# Fitting a nanobody around a tryptophan

A tryptophan sits on a strand of our target, a DUF4440 domain-containing protein from Actinomycetes, with valines beside it and a short helix just beyond. That patch is the site for a 124-residue nanobody. Every structure and binding effect here comes from computation, and none has been checked by experiment.

Target: MRENDEVGQVLELERQLQRAETRRDRSRLVALLADDFVEIGASGVVWTKQSILELLGGESTADGIIEVHDLSGRILDVGVVLVQWTSRRSGRRARRSSIWRRTSDGWELVHHQGTPVVDGPPDRTG

Starting nanobody: EVQLVESGGGLVRAGGSLRLSCAASLRYVSLSQLVIGWFRQDPGKEREFVAAIDGADGSTSYPDSVKGRFTISKDNARNAVYLQMNNLKPEDTAVYYCAVKAFLGLDEEEYHYWGQGTQVTVSS

Modelled complex:
């Protein structure tokens, strides 16, 4: 598989994970998340695959617009892709990183971390 | 999957006390991973924030309207959160809801799971 094709595939998967329909689809999440998946949330709380699956099963459909900005990916090693992007929702921004690992059936997400951007543009008083 | 059940509401005279309980159905998530809050609502009005506790470090927050009278606490072993309401006033009459906020992805700043509510009525 060409390296360009692999990064493109992983970037599309990262975008799909942000869609409400994907996050409500338990079987899809089980397929995309590695069994050793870890997410470090904005507060520093650590989430595992099982805890993520418990939380996302009851998610509301009322909001779902998660903006993806500056999405990029690069190969760290054979079958390992780092993805970086900036999220925006309801005026809040966070910088995101993800690590995807190739499997026999495609790709699985191994790690995700978000760091909040607490100020937005710097506040200049003078 | 996450379900919250409130209890402990009822009718009480002004100056009295009530203790509300919120039981969370959690298997793989711990209360220490969540922020848990209490809200109240009169018919036809927006929900009003009443109290919150950070499951990780136990820090709490209250609006001025209840500060000093209401205390939120948690029991991680029982997956439960409590609201001790003292010196109740007729203005405290409302349906009280517990809610949880998980810092997961982009929903980190919103309460996503809500209980059914329990009625508190304070008579003069």
């Amino acid at each position: 598989m060409r390296e360009n094709d692999e990064v493109g595939q992983v970037l599309e998967l990262e975008r799909q994970l942000q869609r409400a329909e994907t996050r409500r689809d338990r079987s899809r999440l089980v397929a995309l998340l590695a069994d050793d998946f870890v997410e470090i949330g904005a507060s520093g709380v650590v989430w595992t695959k099982q805890s993520i699956l418990e939380l996302l099963g009851g998610e509301s459909t009322a909001d779902g617009i998660i903006e993806v900005h500056d999405l990029s990916g690069r190969i760290l090693d054979v079958g390992v892709v780092l993805v970086q992007w900036t999220s925006r929702r309801s005026g809040r921004r966070a910088r995101r990183s993800s690590i995807w690992r190739r499997t026999s059936d495609g790709w699985e997400l191994v790690h995700h971390q978000g760091t909040p951007v607490v100020d937005g543009p710097p506040d200049r008083t003078g | 999957e996450v379900q919250l059940v409130e209890s402990g509401g009822g009718l009480v005279r002004a100056g009295g006390s009530l203790r509300l309980s919120c039981a969370a159905s959690l298997r793989y998530v711990s209360l220490s991973q969540l922020v848990i809050g209490w809200f109240r609502q009169d018919p036809g009005k927006e929900r009003e924030f009443v109290a919150a506790i950070d499951g990780a470090d136990g820090s709490t927050s209250y609006p001025d309207s209840v500060k000093g009278r209401f205390t939120i606490s948690k029991d991680n072993a029982r997956n439960a959160v409590y609201l001790q309401m003292n010196n109740l006033k007729p203005e405290d009459t409302a349906v009280y809801y517990c809610a949880v906020k998980a810092f997961l992805g982009l929903d980190e700043e919103e309460y996503h799971y809500w209980g059914q509510g329990t009625q508190v009525t304070v008579s003069s």

Numbering runs sequentially along each chain, with no antibody scheme. The binder's CDR1 loop lies against the target's V45, W47 and the helix from Q50 to L55, while CDR3 reaches from W47 to a group of arginines. Every swap is in the binder, and each design is compared with the baseline, the best design so far.

## Design 1: G105→D/Y113→F

What happens when CDR3 gains a charge and loses a hydroxyl? G105 makes a backbone hydrogen bond to the target's E39. Y113 rests on target L55 and G58 and hydrogen-bonds to the L55 backbone.

Result: The pair is predicted to be helpful and becomes the baseline. D105 forms a salt bridge with target R96, though it sits near the like-charged E39. F113 gives up the hydrogen bond but covers L55, G57 and G58. Either swap could account for the gain.

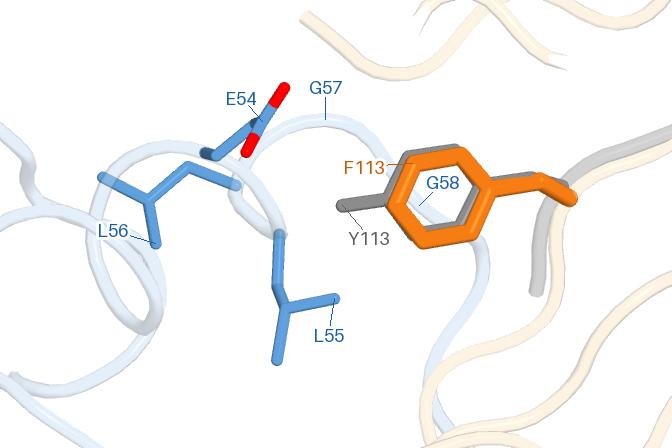
Y113→F by target L55, G57 and G58, with the old binder overlaid on the new pose; old side chains are gray, new ones orange and target residues blue. Each close-up shows one of several predicted models, with close polar atoms joined by dashes; some don't hold up in repeat predictions, and the text doesn't count them.

## Design 2: Q33→F

Can an aromatic ring replace glutamine in CDR1? Q33 lies against the target's V45 and W47 and hydrogen-bonds to the backbone of V46.

Result: This scores far below the baseline, and the model finds no reliable pose. Phenylalanine cannot make glutamine's side-chain hydrogen bond, a likely cause.

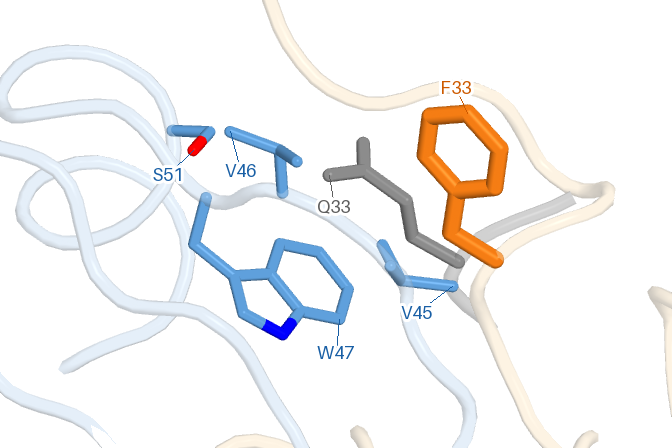
Q33→F with target V45, V46 and W47.

## Design 3: Q33→F/K101→R/H112→R

What if two CDR3 arginines accompany that phenylalanine? Q33 holds the target's V46 backbone, K101 bonds to the backbone of target R124, and H112 pairs backbone to backbone with target E59.

Result: The combination is predicted to be very harmful, again with an uncertain pose. Q33→F does as much alone, so we learn little about the arginines.

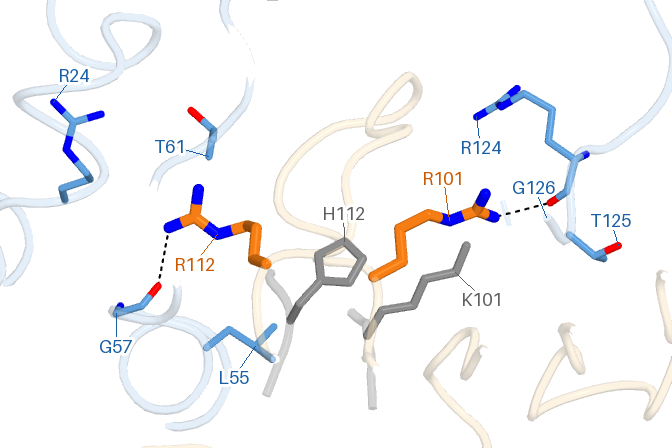
H112→R and K101→R with target L55, G57, T61 and R124.

## Design 4: V29→S

How does a small polar residue fare against the helix? V29, in CDR1, nestles among the target's W47, S51, E54 and L55, with a backbone hydrogen bond to E54.

Result: Serine scores below the baseline. It keeps the backbone bond and adds another to E54, but the packing disappears, as does binder Y28's contact with target S51. Nonpolar bulk seems worth more here than an extra hydrogen bond.

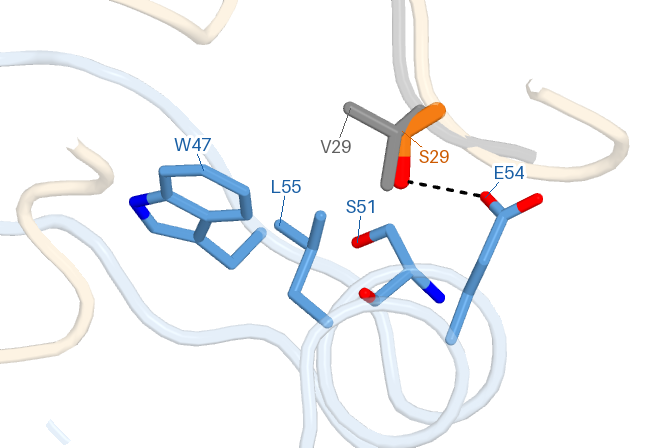
V29→S with target W47, S51, E54 and L55.

## Design 5: L104→I

Does the position of a branch matter? In the baseline, CDR3's L104 leans on target W47 and I52.

Result: The swap is predicted to be harmless, scoring about level, and leucine stays. I104 touches W47 and L55, while binder F103 loses its hydrogen bond to W47 and K101 its bond to target R124. Similar hydrophobic bulk apparently serves about as well.

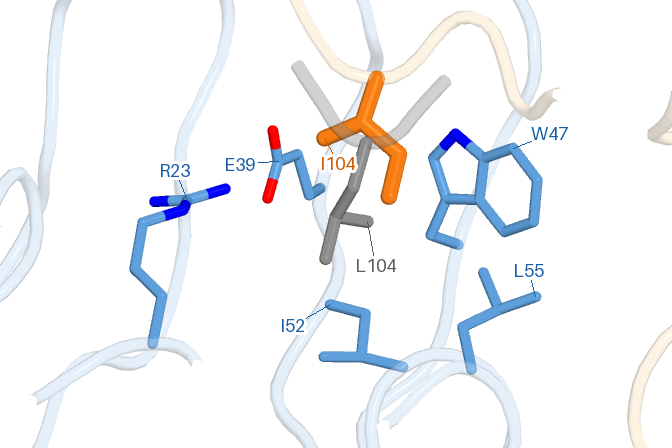
L104→I with target W47, I52 and L55.

## Design 6: V29→R/D105→R/E108→D

What do two arginines and a shorter acid do? V29 packs between the target's W47 and helix, D105 pairs with target R96, and E108 has no lasting contact.

Result: The design falls far below the baseline, with no dependable pose. R29 may crowd a snug site, and R105 may repel the target's R96, but the three swaps cannot be separated.

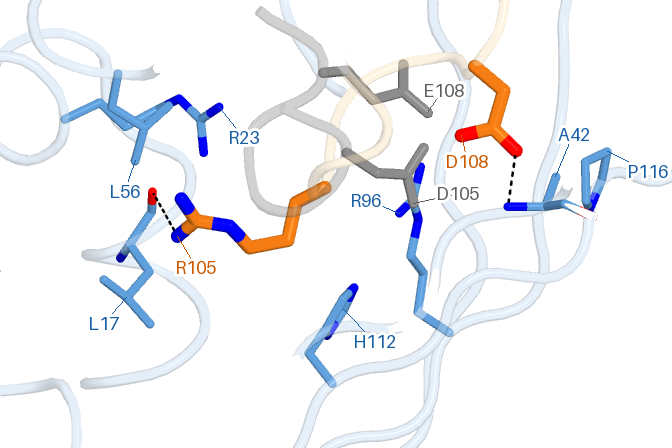
D105→R and E108→D with target R23, A42 and R96.

## Design 7: D54→N/F103→L/H112→R

How do swaps across CDR2 and CDR3 combine? The binder's D54 forms a salt bridge with target R124. F103's backbone bonds to target W47, and H112's to target E59.

Result: Together they are predicted to be helpful, giving a new baseline with a shifted pose. N54 has no stable contact, and other links to R124 vanish too. L103 keeps the W47 bond and adds packing on target V45. R112 keeps the E59 bond, lies along G58 and E59, and hydrogen-bonds to the backbones of L55 and G57. Arginine's reach plausibly suits these exposed carbonyls, though credit belongs to the set.

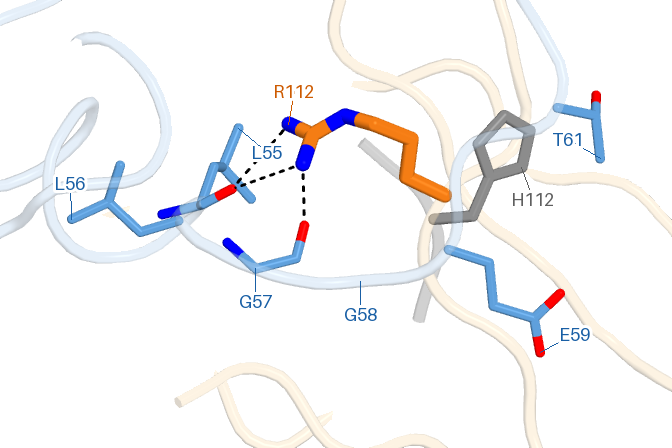
H112→R with target L55, G57, G58 and E59.

## Design 8: Q33→F/V35→Y/K101→R

Does phenylalanine behave differently in this pose, with other partners? Q33 still touches target V45 and W47 and bonds to V46. V35 and K101 have no persistent contacts.

Result: This scores far below the baseline. F33 packs against V45, W47 and S51 but lacks the V46 bond, and neither Y35 nor R101 engages the target. Binder V29 stops packing on W47 and E54, and L103 loses its W47 bond, suggesting the ring disturbs its neighbors.

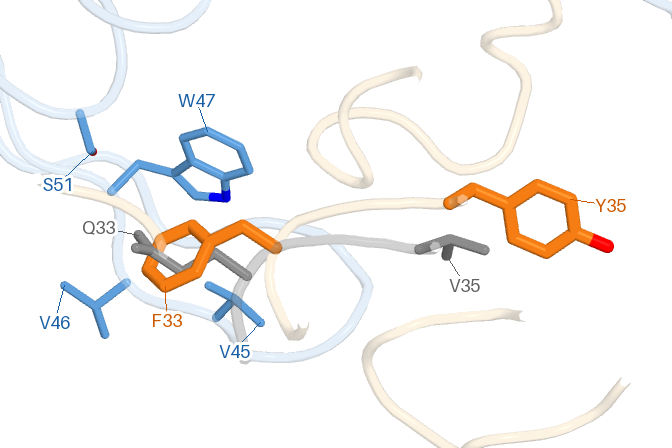
Q33→F and V35→Y with target V45, V46, W47 and S51.

## Design 9: Q33→F/V35→Y/A56→I

What about pairing those aromatics with a larger CDR2 residue? Q33 bonds to the target's V46, V35 has no regular partner, and A56 only grazes target V45.

Result: A large drop is predicted. F33 touches V45 and W47, and Y35 stays unengaged. I56 reaches V45, but binder L103 loses it. The added packing apparently cannot replace the V46 hydrogen bond.

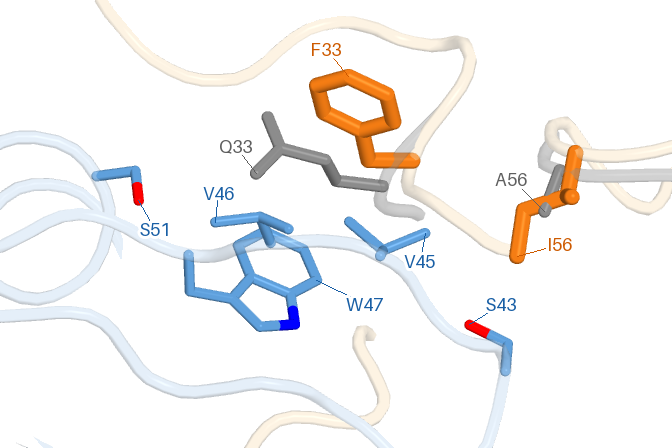
Q33→F and A56→I with target S43, V45, V46 and W47.

## Design 10: Q33→F/I36→M

How does F33 fare with a flexible methionine nearby? Q33 sits on the target's V45 to W47 stretch, while I36 makes no consistent contact.

Result: The pair lands far below the baseline. M36 finds no partner. F33 touches V45 and W47, but binder V29 loses packing on W47 and E54, and L103 on V45. Every design with F33 has fared badly, whatever accompanies it.

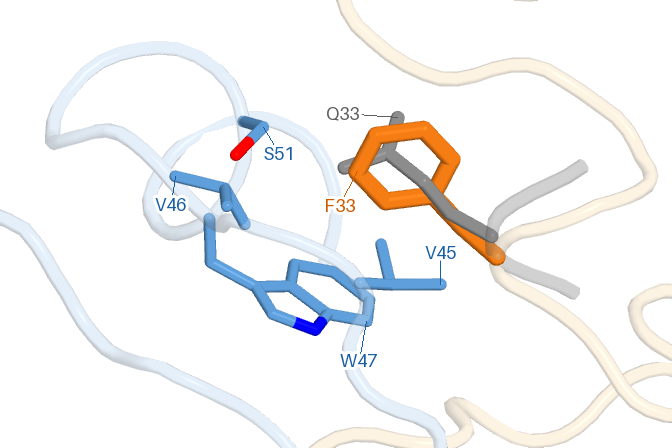
Q33→F with target V45, W47 and S51.

## Design 11: K101→R

What does this swap do alone? K101, in CDR3, has no steady hold on the target in the current baseline.

Result: Arginine scores above the baseline and is carried forward. It has no steady contact either, but binder L103 and L104 gain backbone hydrogen bonds with target A42, and L103 also packs on it. R112 loses its packing on target G58. The benefit may come indirectly, through the loop's shape, and was presumably masked earlier by F33.

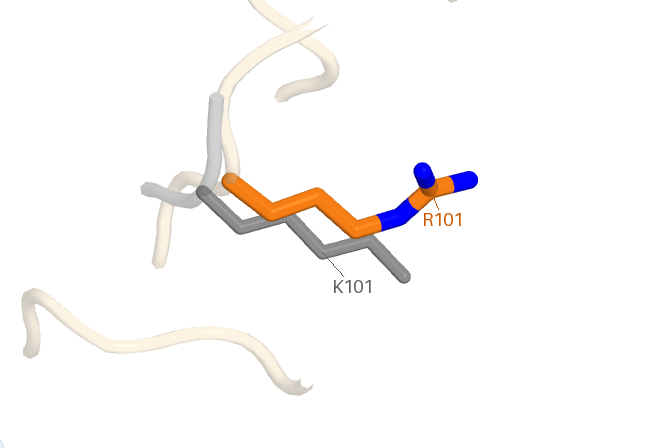
K101→R, with no target residue close enough to draw.

## Design 12: L104→D/R112→H

What follows from an acid at 104 and histidine's return at 112? L104 rests on target E39 and W47 and bonds to the A42 backbone. R112 bonds to the backbones of target L55, G57 and E59.

Result: The pair is predicted to be harmful. D104 leaves W47 and hydrogen-bonds to target S43, while binder L103 loses its A42 and W47 bonds. H112 holds E59 but not L55 or G57. Both swaps give up contacts, so either may be responsible.

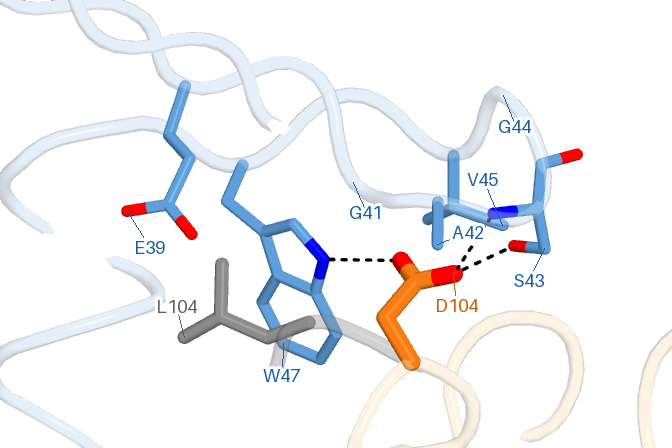
L104→D with target E39, A42, S43 and W47.

## Design 13: S32→L

Does extra bulk matter at the edge of CDR1? S32 just brushes the target's V45.

Result: The swap is predicted to be harmless but no better, so serine stays. Leucine also only skims V45, probably too peripheral to matter.

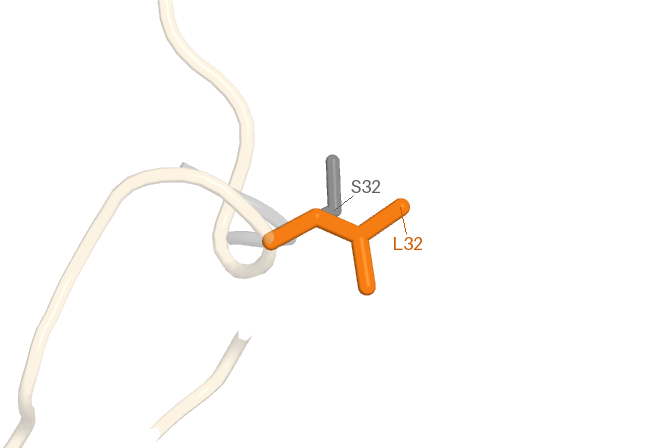
S32→L, with no target residue near enough to show.

## Design 14: L103→T/D107→F

How does CDR3 respond to trading polar and nonpolar positions? L103 packs on target A42 and V45, and its backbone bonds to A42 and W47. D107 touches target R89, bonds to R92 and forms a salt bridge with R96.

Result: This scores far below the baseline. T103 makes only glancing contact, and F107 moves to the target's R23, L29 and I52. Binder D105 loses its salt bridges to R89 and R96, and L104 its A42 bond. The loop seems to come unanchored, through either swap or both.

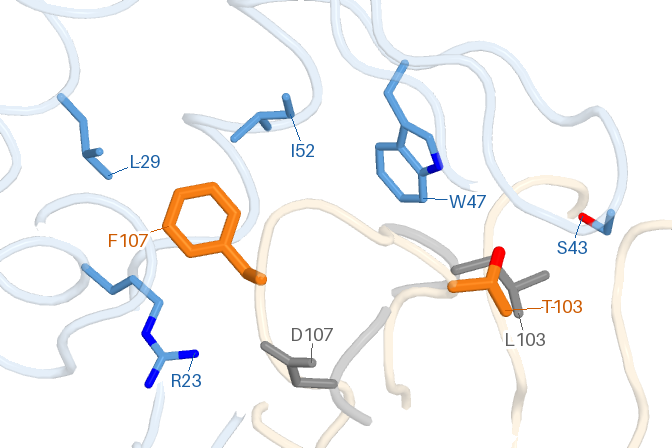
D107→F and L103→T with target R23, L29, W47 and I52, the old binder overlaid on the new pose.

## Design 15: L103→E/F113→Y

What if both positions become more polar? L103 sits against target A42 and V45 and bonds to W47, while F113 covers target L55, G57 and G58.

Result: A harmful effect is predicted. Y113 hydrogen-bonds to the L55 and G58 backbones, but E103 trades leucine's contacts for a bond to target S43. Binder L104 loses its A42 bond and D105 its R89 salt bridge. Glutamate is the likelier cause, though it is not isolated.

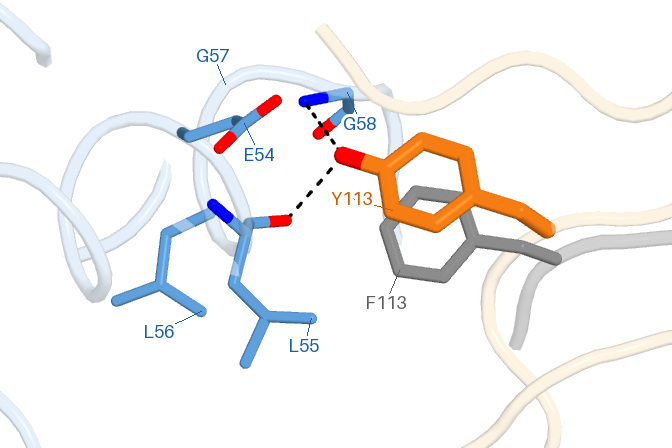
F113→Y with target L55, G57 and G58.

## Design 16: L26→Y/R27→T

Do the side chains at the start of CDR1 matter? L26 lightly touches the target's E54, and R27 bonds to it through the backbone.

Result: The design scores below the baseline. Y26 and T27 make the same contacts as before, so the local picture does not explain the drop. Farther away, binder L103 and L106 lose contact with target A42.

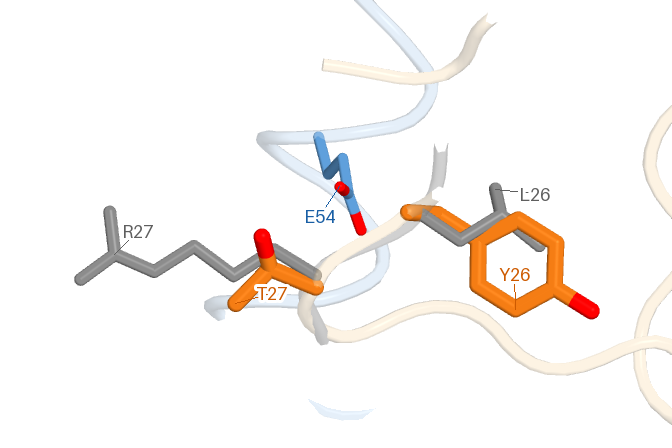
R27→T and L26→Y with target E54.

## The overall best

Design 11 scores far above the starting nanobody and has a confidently modeled interface. It carries D54→N/K101→R/F103→L/G105→D/H112→R/Y113→F.

Final nanobody: EVQLVESGGGLVRAGGSLRLSCAASLRYVSLSQLVIGWFRQDPGKEREFVAAINGADGSTSYPDSVKGRFTISKDNARNAVYLQMNNLKPEDTAVYYCAVRALLDLDEEEYRFWGQGTQVTVSS

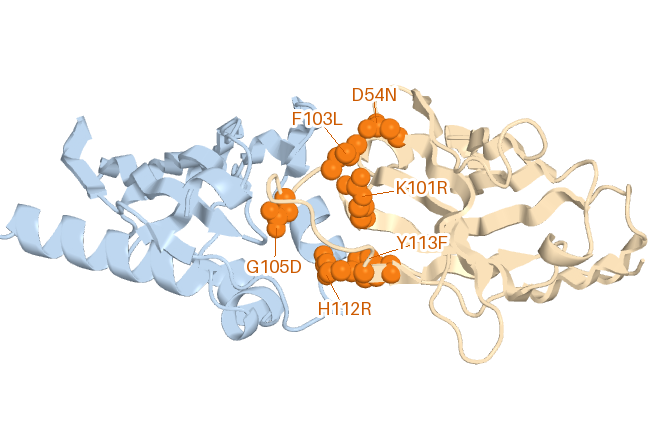
The final complex, with the target pale blue, the binder pale orange and the changed side chains as orange spheres.

## What this target wants

The predictions favor hydrophobic packing around the target's W47, secured by hydrogen bonds. In CDR1, that means glutamine at 33 to reach the V46 backbone, valine at 29 against W47 and the helix, and backbone bonds from 27 to 29 to target E54.

In CDR3, they favor aliphatic residues at 103 and 104 along target A42, V45 and W47, supported indirectly by arginine at 101. Aspartates at 105 and 107 complement the target's R89 and R96, while R112 and F113 cover its L55 to E59 stretch. Apart from 101 and 104, these CDR3 preferences rest on combined swaps.

The clearest things to avoid are phenylalanine at 33 and serine at 29. Designs with arginine at 29 and 105, polar residues at 103 or 104, or phenylalanine at 107 also score lower, with the blame less certain.